Researcher: The target is a PemK-like protein from Pseudomonadota: MYIPERGDIIHLQFDPASGQEMKGNHFALVVSSKSFNQRGLAFVCPISQGVHSRSFGTVVSLMGTGLHTQGAVHCHQLKSLDWKIRQAKCKEQVPDFIVEDVLLRIEAILSD

The starting design is an 82-residue minibinder: MTYEEAKREAERLIKRYNLSEEEIKFILEMLKNLHTGKMSPEDVFLEIRKKYSNPRFIHIAYSVLGDVMGIDLGSEKFYKLQ

Predicted structure:
Amino acid sequence: MYIPERGDIIHLQFDPASGQEMKGNHFALVVSSKSFNQRGLAFVCPISQGVHSRSFGTVVSLMGTGLHTQGAVHCHQLKSLDWKIRQAKCKEQVPDFIVEDVLLRIEAILSD
Amino acid sequence: MTYEEAKREAERLIKRYNLSEEEIKFILEMLKNLHTGKMSPEDVFLEIRKKYSNPRFIHIAYSVLGDVMGIDLGSEKFYKLQ
Repeated sequence: MYIPERGDIIHLQFDPASGQEMKGNHFALVVSSKSFNQRGLAFVCPISQGVHSRSFGTVVSLMGTGLHTQGAVHCHQLKSLDWKIRQAKCKEQVPDFIVEDVLLRIEAILSD
Repeated sequence: MTYEEAKREAERLIKRYNLSEEEIKFILEMLKNLHTGKMSPEDVFLEIRKKYSNPRFIHIAYSVLGDVMGIDLGSEKFYKLQ
């Protein structure tokens, strides 16, 4: 049985957003640990292409990493969700330096 | 944004990554070149990849410079220049 782990890019459905810039993203980066995630919840950041300039200080680009997934991780759109119900499937894993950067930006958002 | 403001912001961001003194000096040199117009974003993209091969440092350099200068050094268009 697959259990999401920190650094996984997963495919899943996000809940519909009511009037916000929340759009259906099919991929997300897992930022919470496997030991936490095995309980059925995971903290994730959506991955999308598009308006990176407006969110530049809170996004981490995936370009130049050799990954199949393109775009950027939106650290400011951190979500808790049920990965079992959303039928999360692992697509690939990011290099450790991407996880490092995403976590640092989340920490900065929470602490600054 | 003045150069001193840009430098202060870059130094603040750099502290997150625990870089060597050589790495810090290089990022600040590229920042100055971008801010003064001595190098274009394209020039800086290529210079970073020419001098460094470590993916972590390259990512950090693009992130810091991009955040401070409001440019996307990691965009698809720059990778097509290689």

Where do they meet?

Modeller: All structures and binding outcomes here are computed predictions, not measurements. The target offers a helical face, where hydrophobic Phe97, Ile98 and Leu104 lie among charged Glu100, Asp101 and Arg105, and a stretch of loop and strand from Phe56 to Gly64.

The binder meets the helical face with Tyr17 from helix 1 and Pro55, Arg56, His59 and Asp67 from helix 4, while its Arg12 pairs with target Asp112. Its Asp72 rests against target Phe56, and its Glu76 and Tyr79, in helix 5, against target Met63.

Researcher: What does R56W do in the binder?

Modeller: It causes a large predicted loss. Binder Arg56 lies against target Phe97 and forms a salt bridge with Glu100, whereas the mutant cannot be placed reliably. Tryptophan is bulky and uncharged, so it probably cannot replace a flexible chain with a positive tip.

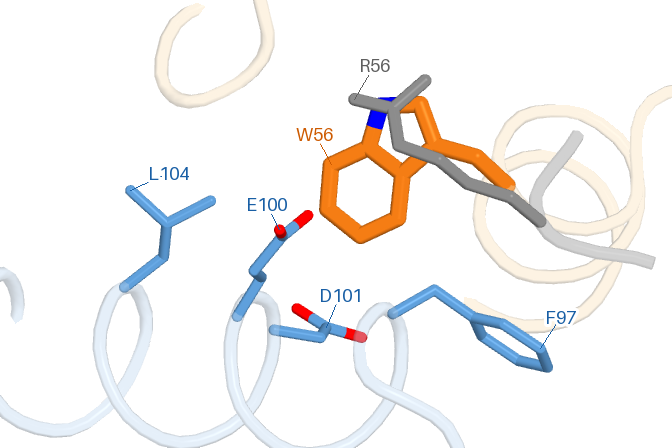
R56W beside target Phe97, Glu100, Asp101 and Leu104, with the old side chain gray, the new one orange and target residues blue. Here and below, any dashes link polar atoms that lie close in one sampled model; the text follows the consensus of the predictions, so the two can differ.

Researcher: What about Y17F, Y62L and G70K together?

Modeller: The modelled interface improves, and this mutant becomes the parent sequence. Binder Phe17 gives up the hydrogen bond to target Asp101 and sits against Glu100 and Leu104. Binder position 62 makes no lasting contact either way, while the new loop residue Lys70 reaches target Phe56.

Elsewhere, binder Ser63 gains a hydrogen bond to target Arg105, binder Asp67 gains one to the backbone of target Gly57, and binder Asp72 meets target Val51. No single mutation can take the credit.

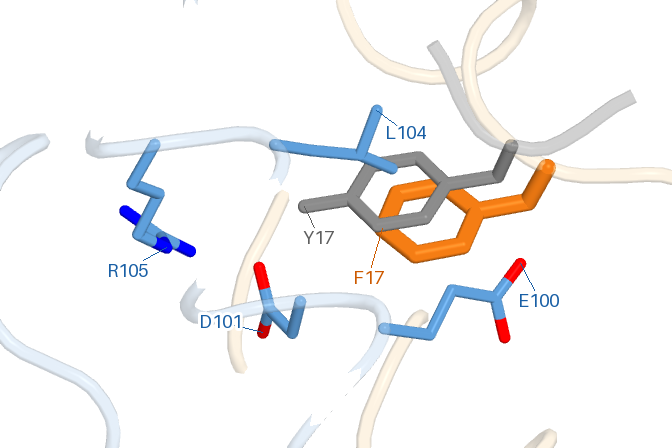
Y17F with target Glu100, Asp101, Leu104 and Arg105.

Researcher: How does H59W fare on that parent sequence?

Modeller: The predicted effect is strongly negative. Binder His59 nestles against target Phe97 and Ile98 and hydrogen-bonds to Asp101. With tryptophan, no dependable arrangement emerges. The larger ring may be unable to fit while keeping that bond.

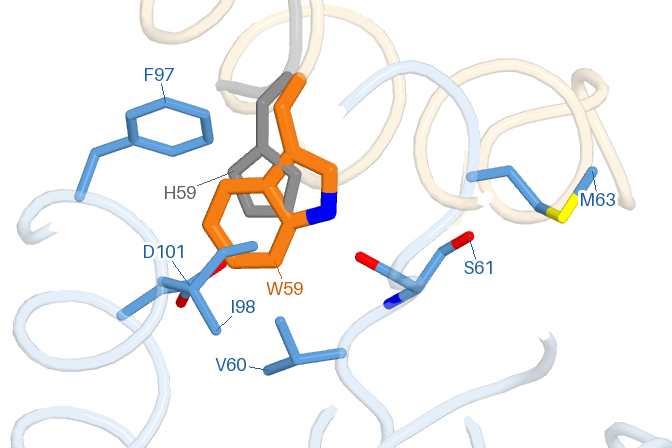
H59W overlaid on the earlier design's pose, near target Phe97, Ile98 and Asp101.

Researcher: And H59Y with I71Y and Y79R?

Modeller: The modelled interface deteriorates sharply. In the parent sequence, His59 bonds to target Asp101, loop residue Ile71 grazes target Phe56, and Tyr79 covers target Met63 and Gly64, hydrogen-bonding to the Met63 backbone. The mutant has no trustworthy placement, so I cannot divide the blame among its mutations.

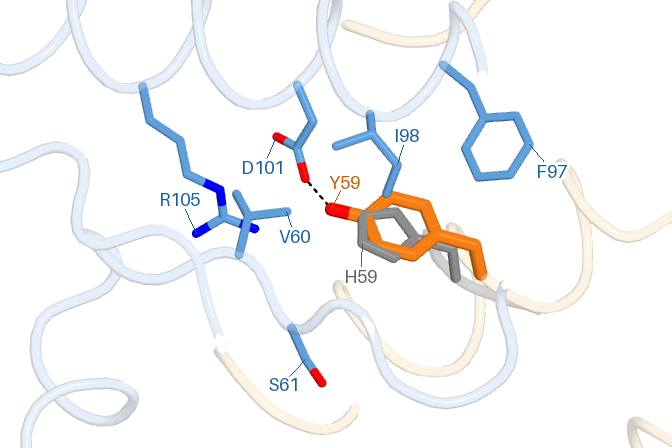
H59Y with target Ser61, Phe97, Ile98 and Asp101.

Researcher: What happens with H59I alone?

Modeller: A large predicted loss follows, and the binder's position becomes uncertain. Isoleucine could in principle suit target Phe97 and Ile98, but cannot hydrogen-bond to Asp101. Taken with the tryptophan and tyrosine mutants, this suggests that the site favors histidine's combination of a compact, flat ring and polar nitrogens.

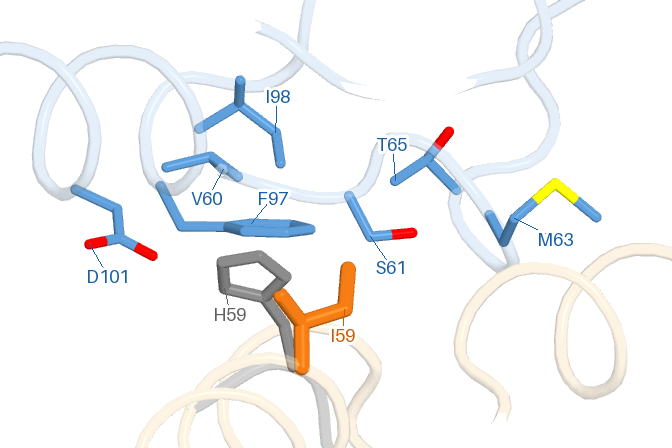
H59I overlaid on the earlier design's pose, near target Phe97, Ile98 and Asp101.

Researcher: What do F17W, S63N and D67A do together?

Modeller: Their predicted effect is negative. Binder Trp17 contacts target Glu100, Asp101 and Leu104, and binder Asn63 preserves the hydrogen bond to target Arg105. Binder Ala67 only brushes target Phe56, having lost aspartate's salt bridge to Arg105 and its bond to the Gly57 backbone.

Binder Arg56 also loses its salt bridge to target Glu100, and binder Asp72 leaves target Val51. The missing polar links are a plausible cause, though no mutation is isolated.

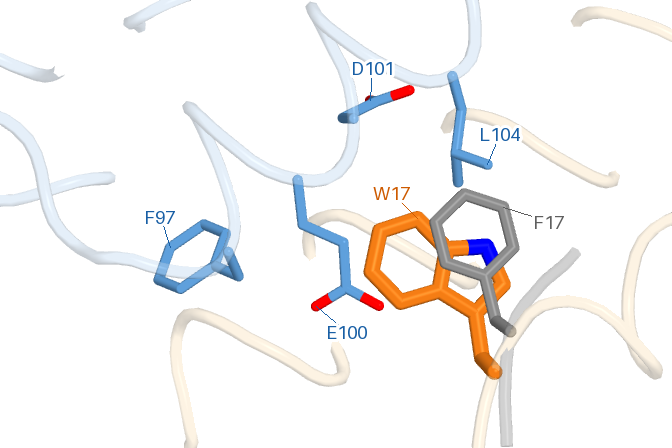
F17W with target Phe97, Glu100, Asp101 and Leu104.

Researcher: What about G74F, in the binder's loop before helix 5?

Modeller: It gives a predicted gain and is carried into the parent sequence. Glycine makes a backbone hydrogen bond to target Ser61, whereas phenylalanine lays a ring against Ser61 and Met63. Methionine is a good partner for aromatic rings, and the added packing apparently outweighs what disappears: binder His59's contact with target Ile98, binder Asp72's with target Val51, and binder Tyr79's hydrogen bond to target Met63.

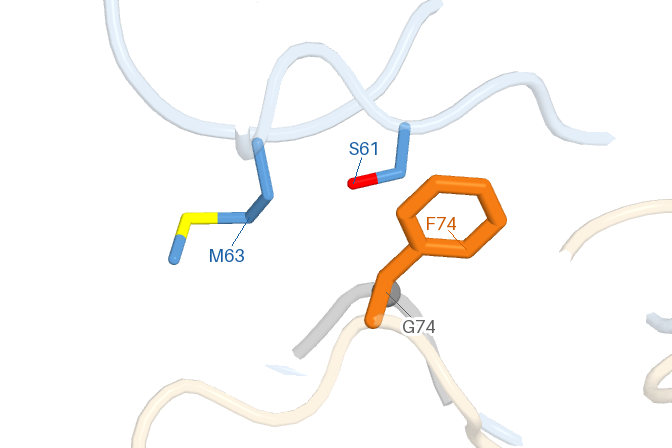
G74F with target Ser61 and Met63.

Researcher: How do R16Q, R56I and K70M turn out?

Modeller: The modelled interface deteriorates severely, leaving no credible docked arrangement. In the parent sequence, Arg16 contacts target Leu104 and pairs with Asp112, Arg56 contacts target Phe97 and pairs with Glu100, and Lys70 leans on target Phe56. Each mutation removes a positive charge. The R56W result makes position 56 a suspect, without proving it responsible.

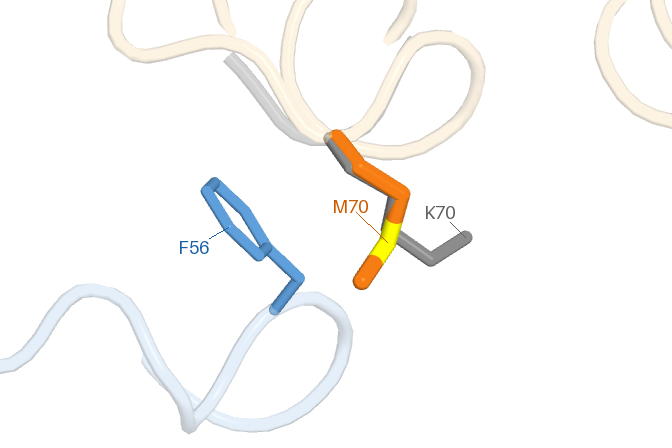
K70M overlaid on the earlier design's pose, beside target Phe56.

Researcher: And R16D by itself?

Modeller: The predicted effect is neutral, so the parent sequence stays. This helix 1 residue still touches target Leu104 but loses the salt bridge to Asp112. Since even charge reversal is tolerated, that bridge seems to contribute little.

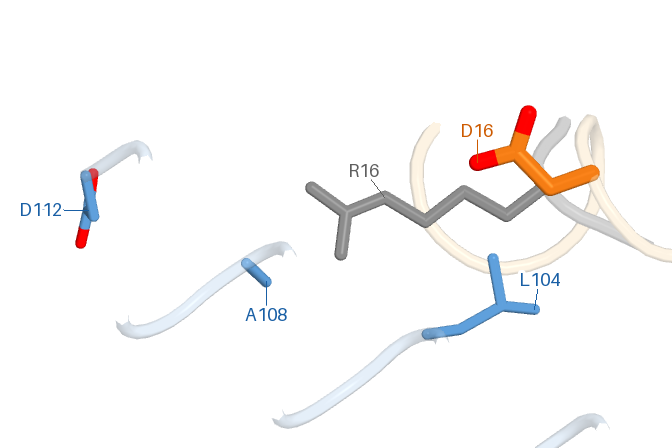
R16D with target Leu104, Ala108 and Asp112.

Researcher: What does F17Y, restoring the binder's original tyrosine, do?

Modeller: The modelled interface improves, and Tyr17 joins the parent sequence. Phenylalanine contacts target Glu100, Asp101 and Leu104; tyrosine keeps Asp101 and Leu104 and adds a hydrogen bond to Asp101. A ring with a polar group may suit this partly charged patch better than a purely hydrophobic one. Meanwhile, binder Arg16 leaves target Leu104, and binder Ser63 loses its bond to target Arg105.

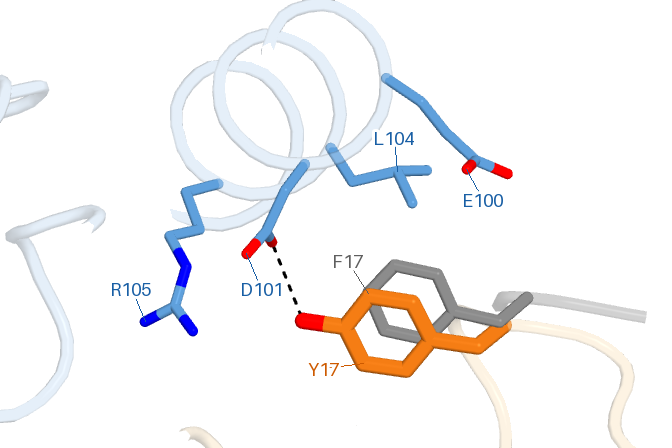
F17Y with target Glu100, Asp101, Leu104 and Arg105.

Researcher: What about I71Y on its own?

Modeller: There is no appreciable predicted gain or loss, and Ile71 is retained. Either side chain only skims target Phe56. This points toward H59Y or Y79R as the trouble in the earlier combination, although the parent sequence has since changed.

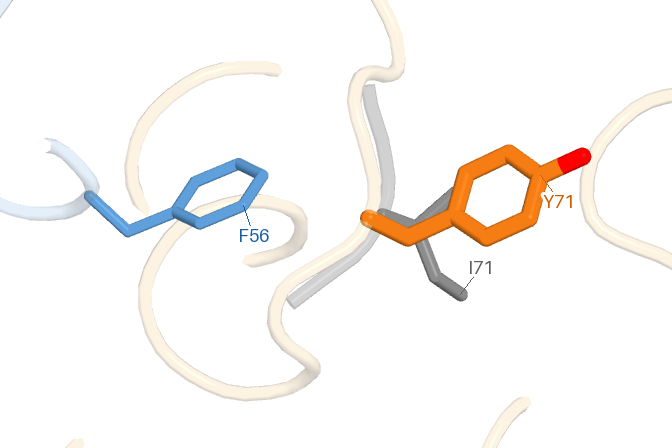
I71Y beside target Phe56.

Researcher: And Y17H?

Modeller: The modelled interface holds about level, and tyrosine stays. Binder His17 makes only glancing contact with target Asp101 and Leu104, without tyrosine's hydrogen bond. The contacts do not explain this tolerance. Histidine is also a polar ring, but the bond itself appears dispensable.

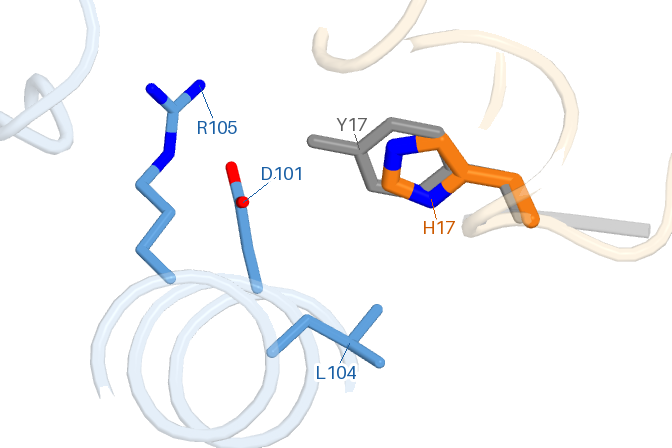
Y17H with target Asp101, Leu104 and Arg105.

Researcher: What happens with K70G?

Modeller: Its predicted effect is negligible, so the parent sequence keeps Lys70. Lysine rests on target Phe56, which glycine hardly reaches. That packing seems to matter little here, a caution against crediting G70K for the earlier gain just because it made a new contact.

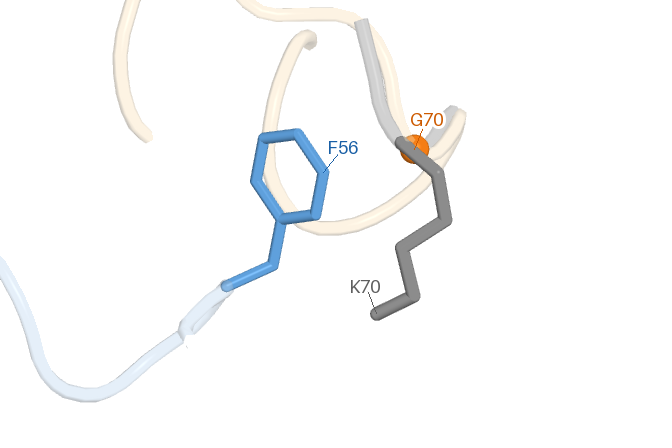
K70G beside target Phe56.

Researcher: How about R16E, F74I and Y79F?

Modeller: Together they bring a large predicted loss. Binder Arg16 sits near the like charge of target Arg105, while its glutamate replacement contacts target Leu104. Binder Ile74 still meets target Ser61 and Met63, and binder Phe79 still meets target Met63 and Gly64. These contacts leave the loss unexplained. The ring at 74 or the hydroxyl at 79 might matter, but neither mutation appears alone.

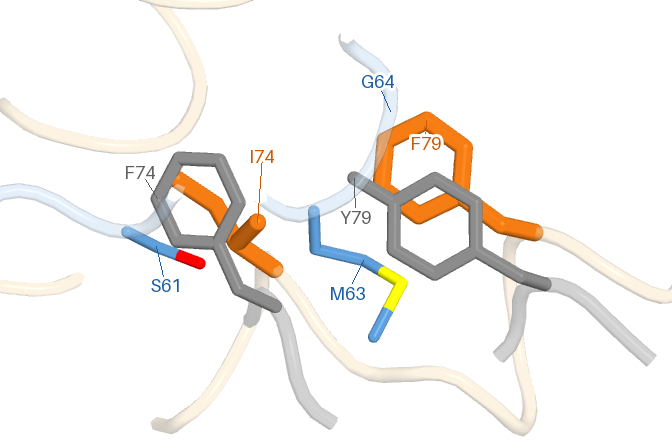
Y79F and F74I with target Ser61, Met63 and Gly64.

Researcher: What does H35Y do, in binder helix 2?

Modeller: The modelled interface is essentially unchanged, and the mutation is not kept. Neither histidine nor tyrosine engages the target consistently, so the larger ring presumably has nothing to work with.

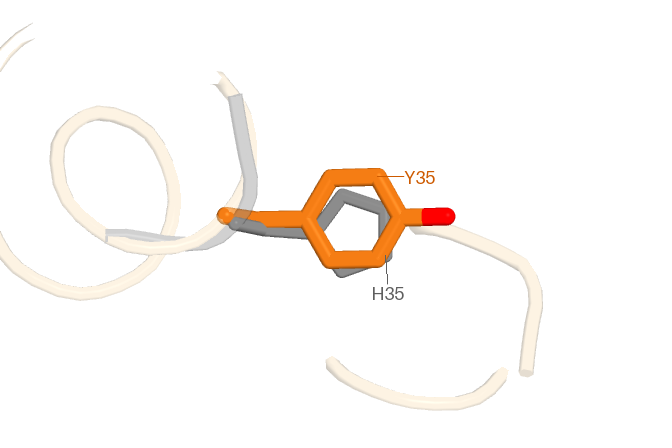
H35Y, with no target residue near enough to draw.

Researcher: And K25E, in the same helix?

Modeller: The predicted effect is neutral, and Lys25 remains. Neither side chain has a persistent target partner, which probably explains why reversing the charge makes little difference.

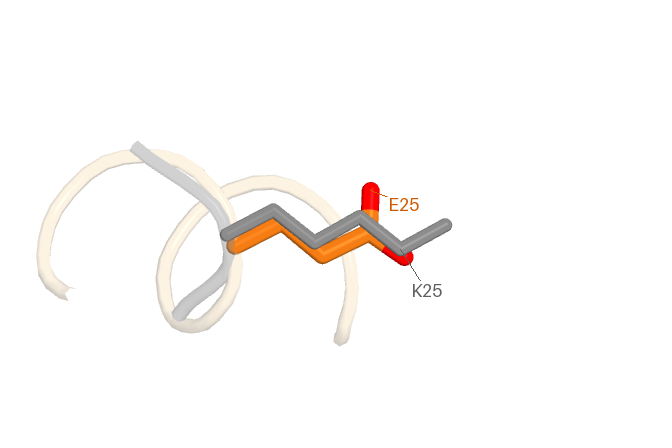
K25E, with no target residue close enough to show.

Researcher: What about Y17R, K70G and L73F?

Modeller: This mutant shows a predicted loss. Binder Arg17 trades tyrosine's hydrogen bond for a salt bridge with target Asp101 and still touches Leu104, but brings positive charge near target Arg105. Binder Gly70 scarcely reaches target Phe56, and binder position 73 has no stable contact before or after.

Binder His59 switches its hydrogen bond from target Asp101 to the Ser61 backbone, and binder Asp67 loses its bond to target Gly57. Binder Arg16 moves from target Arg105 to touch Leu104 and pair with Glu107. The new arginine may compete with the histidine for Asp101, though L73F cannot be excluded as a cause.

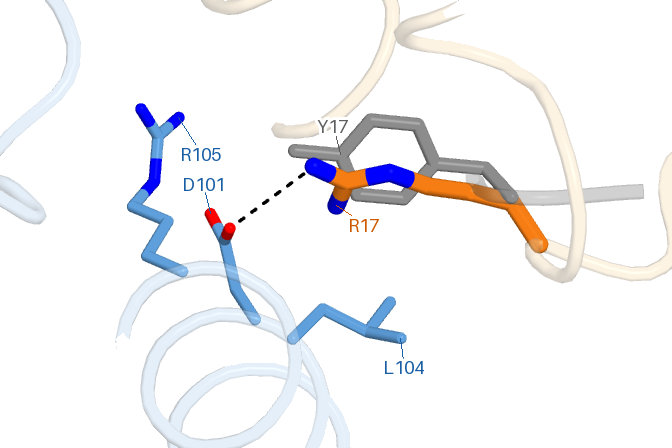
Y17R with target Asp101, Leu104 and Arg105.

Researcher: And R56M with K70A and Y79H?

Modeller: The predicted effect is heavily negative, with no reliable placement on the target. The mutations replace the binder's partners for target Phe97 and Glu100, for Phe56, and for Met63 and Gly64, respectively. Methionine is flexible like arginine but cannot form a salt bridge. That fits the other losses involving binder position 56, although the accompanying mutations may contribute.

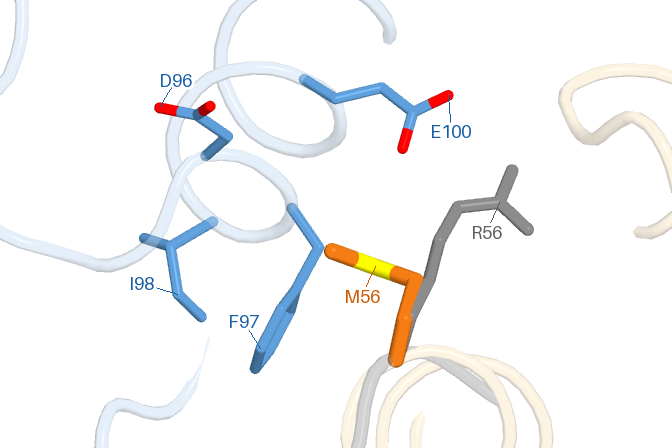
R56M overlaid on the earlier design's pose, near target Asp96, Phe97, Ile98 and Glu100.

Researcher: Which design comes out best overall?

Modeller: The one carrying Y62L, G70K and G74F, with Tyr17 restored, a large predicted gain over the start with a confidently modelled interface: MTYEEAKREAERLIKRYNLSEEEIKFILEMLKNLHTGKMSPEDVFLEIRKKYSNPRFIHIALSVLGDVMKIDLFSEKFYKLQ

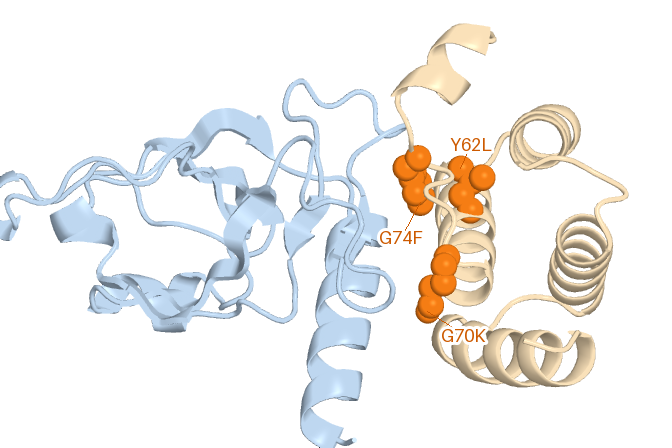
The final complex, with the target pale blue, the binder pale orange and side chains that differ from the start as orange spheres.

Researcher: What does this target want from a binder?

Modeller: The predictions favor keeping binder helix 4's polar anchors: Arg56 against target Phe97 and Glu100, and His59 against target Phe97 and Asp101. Binder Pro55 adds packing on target Phe97. An acidic binder residue at 67, facing target Arg105 and Gly57, also looks useful, though that evidence comes from a combined mutant.

Around these, they favor a polar ring at binder position 17, beside target Asp101 and Leu104, and phenylalanine at 74, over target Ser61 and Met63. Keeping binder Tyr79 on target Met63 and Gly64 is prudent, although it never changes alone. Binder positions 16, 25, 35, 70 and 71 tolerate the single mutations tried.

The predictions argue against replacing the binder's Arg56 or His59 with hydrophobic or bulkier aromatic side chains and, more tentatively, against removing its Asp67 or putting a positive charge at position 17, next to target Arg105.